# A nanobody against the acidic edge of a thioredoxin

The surface this nanobody covered on a thioredoxin from Pontimonas ran from a helix, through a short loop, and along a β-strand. It was rich in aspartate and glutamate, with alanine, leucine and phenylalanine among them. Nothing was measured in a lab: both the structures and the effect of each change were computed.

Target sequence: MPVTITLIGKPGCHLCDDARAVIAEVADDALDVEFDEVSLDDNPLWSELYGELIPVVLVNGKELAHWRVDKKELSHAVNTALAEAS

Starting nanobody: QVQLVESGGGSVQAGGSLRLSCAASGSSISISNAGWYRQAPGKQRELVAAIYRDGRTEYADFVKGRFTISRDNAKNTVYLQMNSLKPEDTAVYYCKAQIRYNDPTGRRYPYWGQGTQVTVSS

Backbone model:
Amino acid sequence: MPVTITLIGKPGCHLCDDARAVIAEVADDALDVEFDEVSLDDNPLWSELYGELIPVVLVNGKELAHWRVDKKELSHAVNTALAEAS
Amino acid sequence: QVQLVESGGGSVQAGGSLRLSCAASGSSISISNAGWYRQAPGKQRELVAAIYRDGRTEYADFVKGRFTISRDNAKNTVYLQMNSLKPEDTAVYYCKAQIRYNDPTGRRYPYWGQGTQVTVSS
Repeated sequence: MPVTITLIGKPGCHLCDDARAVIAEVADDALDVEFDEVSLDDNPLWSELYGELIPVVLVNGKELAHWRVDKKELSHAVNTALAEAS
Repeated sequence: QVQLVESGGGSVQAGGSLRLSCAASGSSISISNAGWYRQAPGKQRELVAAIYRDGRTEYADFVKGRFTISRDNAKNTVYLQMNSLKPEDTAVYYCKAQIRYNDPTGRRYPYWGQGTQVTVSS
């Protein structure tokens, strides 16, 4: 079963760009990972929930980090989720 | 929509060779990481070989140098060269590929092929 990394962010967000780079590195090292992005511009409910926290990084819908994400922490969360999905 | 189309399966005598292909179709997409898996009757699906976007490869222990995974990025295709085939290699072989969309986010999603039968006779 794939593990989903979700970035909640918006266009023009400098911290979101940093998070995307970390996510790309983690996704490039794993076979069963998908990466989706949700823009607050298109999601008013999520803007209310996450507007001051972006970028928010979720792993299988669970918040892992906001504002900044550490590569080691993300890799660990993804690998743990992959093991649990098998 | 994105599809993975496998080909190259079939029947072969022990000691023979087959080459499997997995072509990704779709607009403005590319293969990131990919792998071949196999499932024999009554067994769990298992990884055979993987190839990463940067070209690194991994092989299951049972491969023992007999199989080679490769990719052709211009054709969006991943290959599995299978040499020195044994009857225990008989299985349905599945391609799995992480497909990256050509957009600024770098979104990517895994897809599975339909499977192709490999049968090795003694």

Residues are numbered sequentially along each chain, with no antibody numbering scheme. At the start, the binder's CDR1 and CDR2 sat over the target's Ala27 to Leu31, while CDR3 followed the strand as far as Glu37.

## Round 1: G106L

For this binder, G106L in CDR3 was predicted to be binding-neutral. The glycine had only grazed the target's Phe35. Leucine reached the target's Arg20, but the binder's Arg108 stopped packing on Ala27, so gain and loss may have cancelled. Gly106 stayed.

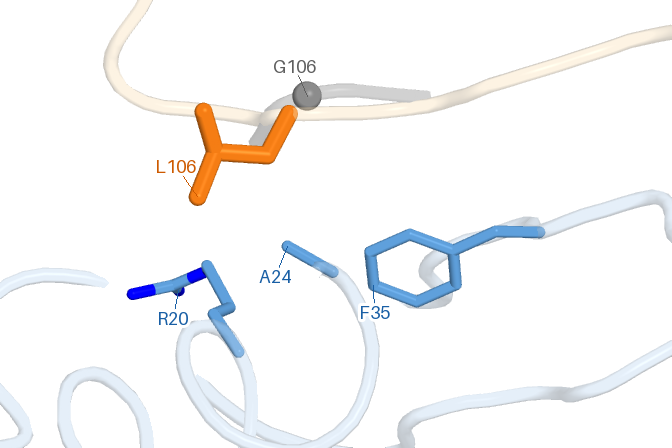
G106L near target Arg20, Ala24 and Phe35, with the old side chain gray, the new one orange and target residues blue. In every panel, a dashed line is a polar contact in that particular model; the description keeps to bonds found in a majority of the models.

## Round 2: R108N

R108N in CDR3 came out behind the starting design in the prediction. Arginine had packed on the target's Ala27, formed a salt bridge with Asp28 and paired its backbone with Phe35. The variant could not be placed with confidence. Asparagine was perhaps too short to span helix and strand, and it was dropped.

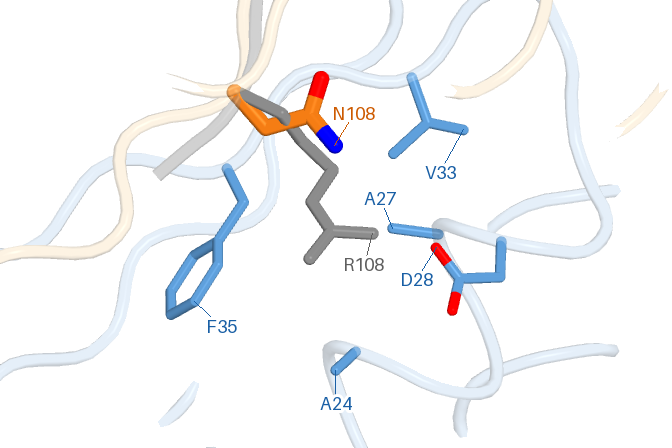
R108N laid onto the earlier pose, beside target Ala27, Asp28 and Phe35.

## Round 3: S32F and R107L

After S32F in CDR1 and R107L in CDR3, the predicted affinity was lower. The binder's Ser32 had lightly touched the target's Asp28, and Arg107 had brushed Phe35, Asp36 and Glu37. No reliable pose emerged. Both substitutions put hydrophobic groups near acids, but neither could be blamed alone, and neither was kept.

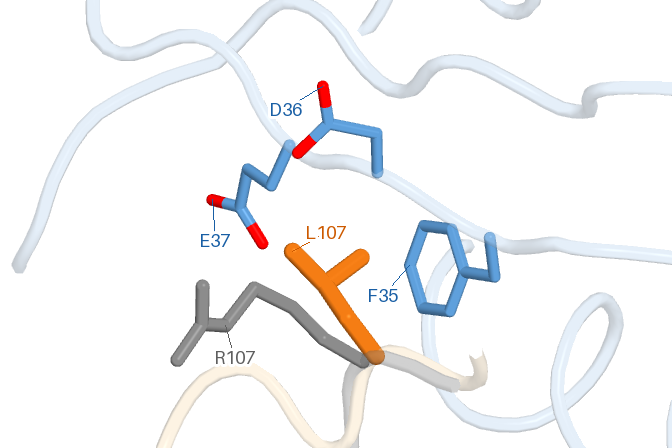
R107L laid onto the earlier pose, beside target Phe35, Asp36 and Glu37.

## Round 4: A34I

With A34I in CDR1, the model suggested that the binder likely bound more loosely. The alanine had scarcely met the target's Leu31, and the variant had no dependable pose. So faint a contact did not explain the loss, and alanine stayed.

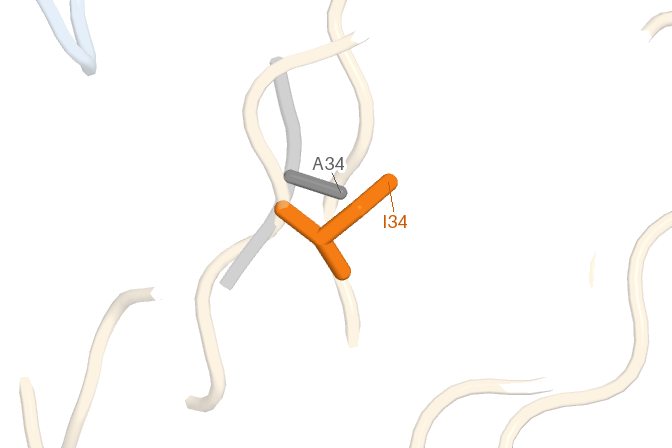
A34I, with no target residue close enough to be drawn.

## Round 5: N33T and T105S

Together, N33T in CDR1 and T105S in CDR3 were predicted to help binding greatly. The binder's Asn33 had hydrogen-bonded to the target backbone at Ala27, Asp28 and Ala30. Threonine kept the Asp28 bond and the packing on Leu31, and also packed on Asp29. Ser105 barely reached the target's Glu37, on which Thr105 had packed.

Nearby, the binder's Lys96 gained packing and a hydrogen bond to the backbone of target Leu31, while CDR2 lost its Leu31 contacts and its salt bridge to Asp29. The target loop may have settled into a better fit, though the credit could not be divided. This became the best design so far.

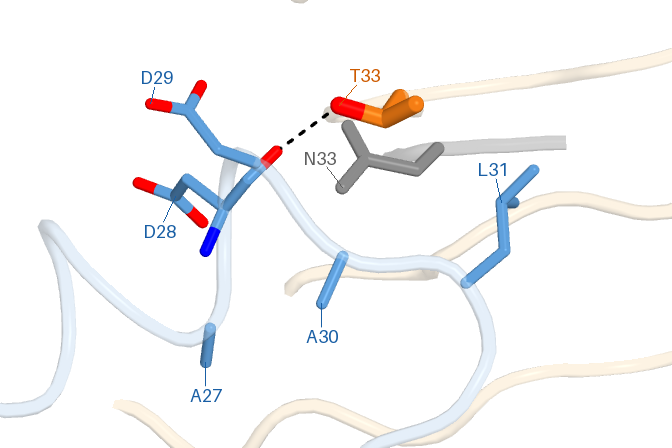
N33T beside the target stretch from Ala27 to Leu31.

## Round 6: R108Y

R108Y was computed to rank ahead of the best design so far. Tyrosine gave up arginine's salt bridge but hydrogen-bonded to the target's Asp28 and the Ala24 backbone. It kept the backbone pairing with Phe35 and extended the packing from Ala24 and Ala27 to Asp28 and Phe35. The binder's Arg56 also regained its salt bridge to Asp29. A broad ring with a polar tip seemed to suit this site better than a charge, and Tyr108 was carried forward.

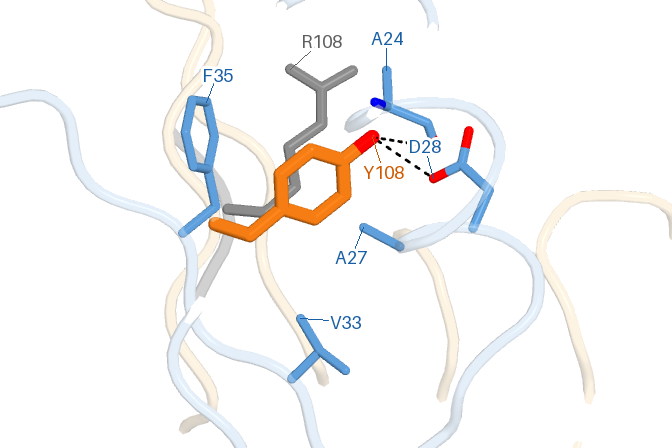
R108Y among target Ala24, Ala27, Asp28 and Phe35.

## Round 7: Y52W

After Y52W in CDR2, the modelled affinity fell. Tyrosine had packed on the target's Asp29 and Ala30. Tryptophan still packed on Asp29 and bonded to its backbone, but both it and the binder's Thr33 lost Ala30. The larger ring may have disturbed the fit around the loop, and it was set aside.

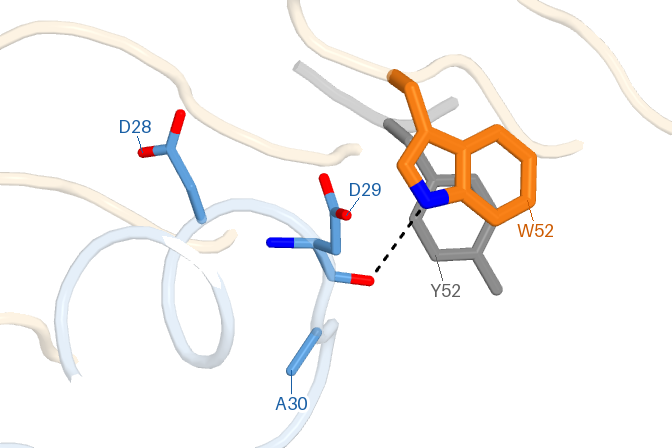
Y52W beside target Asp28, Asp29 and Ala30.

## Round 8: Y52I

With Y52I, the binder was predicted to bind much more loosely. Isoleucine lost tyrosine's packing and hardly touched the target's Asp29. The binder's Arg53 no longer packed on Asp28, and Arg56 lost its salt bridge. A short, branched side chain apparently could not replace the flat ring, so Tyr52 remained.

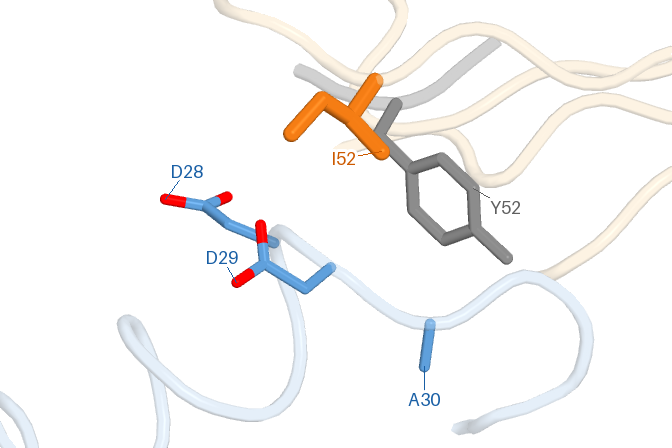
Y52I beside target Asp28, Asp29 and Ala30.

## Round 9: P110L

P110L in CDR3 was predicted to help binding. Proline had packed on the target's Pro2 and Glu34. Leucine kept both, added Asp32 and made a hydrogen bond from its backbone to Glu34. Unlike proline, leucine has a backbone NH to donate, which plausibly contributed alongside the wider packing. Leu110 joined the best design so far.

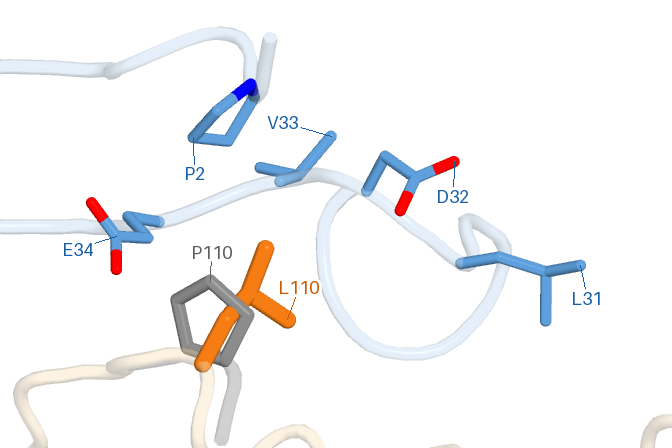
P110L among target Pro2, Asp32 and Glu34.

## Round 10: S105D

In the prediction, S105D came out level with the best design so far. By now the binder's Ser105 packed on and hydrogen-bonded to the target's Glu37. Aspartate kept the packing and formed a salt bridge with Arg20, but put its negative charge close to Glu37. Attraction and repulsion may have balanced, and serine stayed.

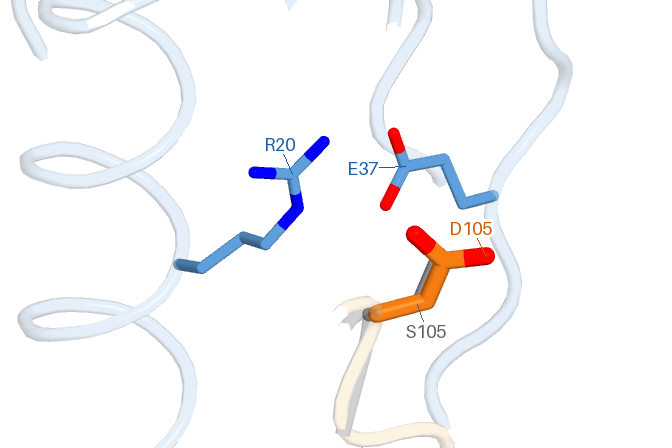
S105D between target Arg20 and Glu37.

## Round 11: K96R and Y108K

After K96R and Y108K, both in CDR3, the computed affinity was far lower. Arg96 preserved the salt bridge to the target's Asp32. Lys108 formed one with Asp28 and kept the backbone pairing with Phe35, but lost all of tyrosine's packing. That loss was the likelier cause, although the substitutions were not tested separately. Both were discarded.

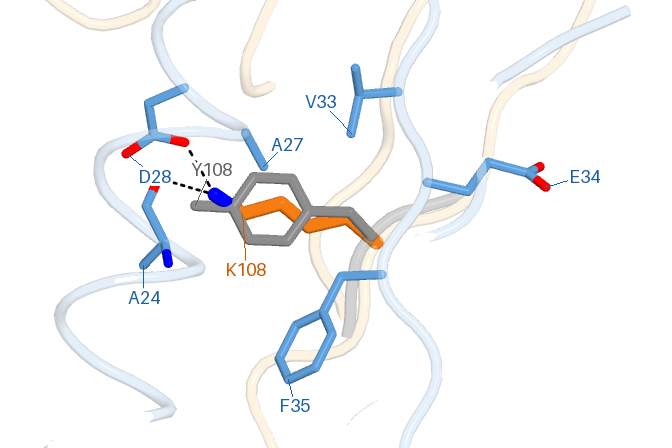
Y108K among target Ala24, Ala27, Asp28, Glu34 and Phe35.

## Round 12: Y52F

With Y52F, the binder was expected to bind about as before. Phenylalanine packed on the target's Asp29 and Leu31, just as tyrosine did at this stage. The hydroxyl thus seemed dispensable, with the ring's size and shape mattering more. Tyr52 was retained.

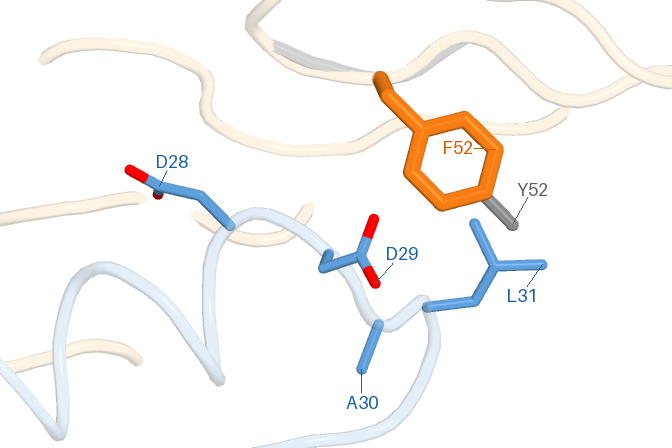
Y52F beside target Asp29 and Leu31.

## Round 13: Y108H

Y108H was predicted to hinder binding. Histidine kept the hydrogen bond to the target's Asp28 and the backbone pairing with Phe35, but no longer packed on Asp28 or Glu34. A new salt bridge from the binder's Arg100 to Asp28 did not make up the difference. The smaller ring probably covered too little surface, and tyrosine stayed.

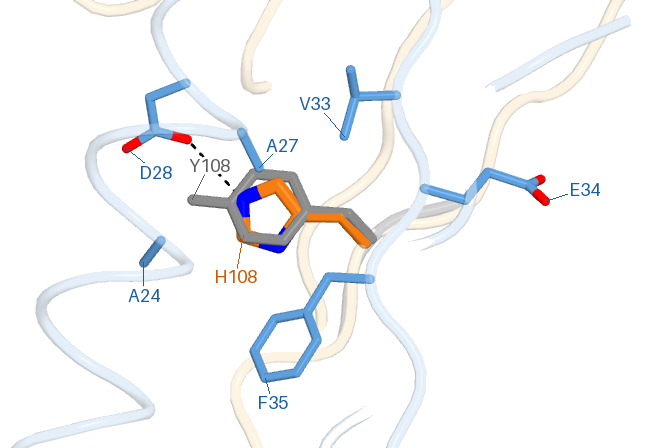
Y108H among target Ala24, Ala27, Asp28, Glu34 and Phe35.

## Round 14: K96N and Q98V

K96N with Q98V, both in CDR3, was computed to fall far behind the best design so far. Lys96 had formed a salt bridge with the target's Asp32, and Gln98 had hydrogen-bonded to the backbone of Ala27, Ala30 and Val33. The variant gave no trustworthy pose. Asparagine lacks the charge and valine the amide, so either loss could have mattered. Neither substitution was kept.

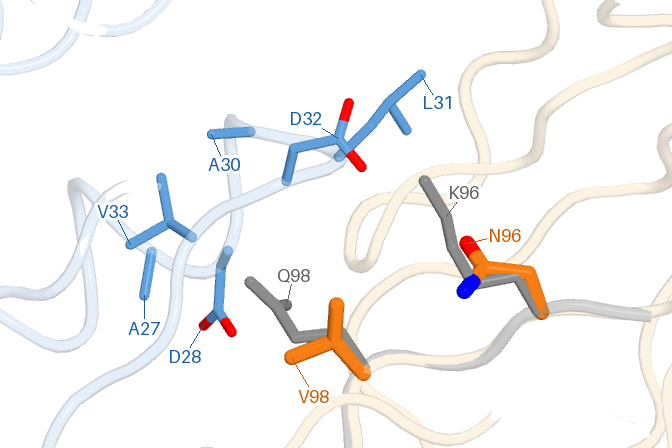
K96N and Q98V laid onto the earlier pose, near target Ala27, Ala30, Asp32 and Val33.

## Round 15: R56N

After R56N in CDR2, the predicted affinity was about the same. Arginine's salt bridge to the target's Asp29 disappeared, and asparagine made no lasting contact. That bridge had come and gone in earlier rounds and probably contributed little. Arg56 stayed.

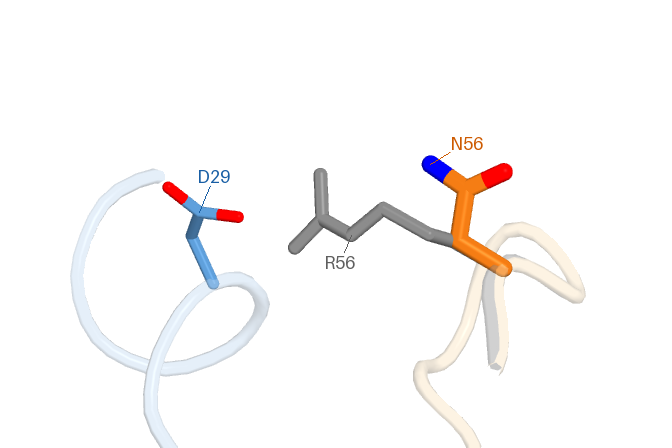
R56N near target Asp29.

## Round 16: Y109W and L110I

With Y109W and L110I in CDR3, the model indicated that the binder likely bound as before. Trp109 lost tyrosine's hydrogen bond to the target's Asp36 but packed on both Glu34 and Asp36. Ile110 reproduced leucine's contacts, including its backbone bond to Glu34. The pair seemed tolerated but was not adopted.

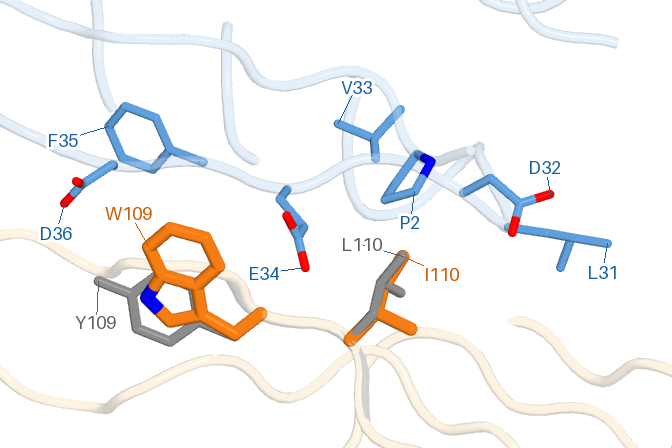
Y109W and L110I beside target Pro2, Asp32, Glu34 and Asp36.

## The resulting design

The best design overall came from round 9 and carried N33T, T105S, R108Y and P110L. It was predicted to bind far better than the start, with a confidently modelled interface.

Final nanobody: QVQLVESGGGSVQAGGSLRLSCAASGSSISISTAGWYRQAPGKQRELVAAIYRDGRTEYADFVKGRFTISRDNAKNTVYLQMNSLKPEDTAVYYCKAQIRYNDPSGRYYLYWGQGTQVTVSS

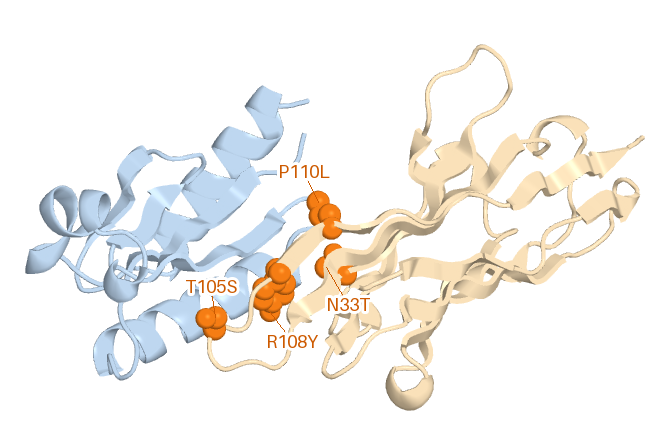
The final complex, with the target pale blue, the binder pale orange and the side chains that differ from the start as orange spheres.

## What this target wants from a binder

Along the target's helix and strand, the predictions favored broad packing and backbone hydrogen bonds. Binder position 108 did best with tyrosine, which covered Ala24, Ala27 and Phe35 while bonding to Asp28. Position 110 suited leucine, or apparently isoleucine, with a backbone NH available to Glu34.

Around the target loop, they favored tyrosine or phenylalanine at binder position 52, against Asp29 and Leu31. They also favored keeping Lys96 opposite Asp32 and Gln98 against the target backbone, though these were only changed together with another position. Thr33 and Ser105 likewise earned their place as a pair.

The changes to avoid, by these predictions, were asparagine or histidine at 108, tryptophan or isoleucine at 52, isoleucine at 34, and the pairs S32F with R107L, K96R with Y108K, and K96N with Q98V. Despite the acidic surface, salt bridges were a poor guide to predicted affinity, and a close fit appeared to count for more.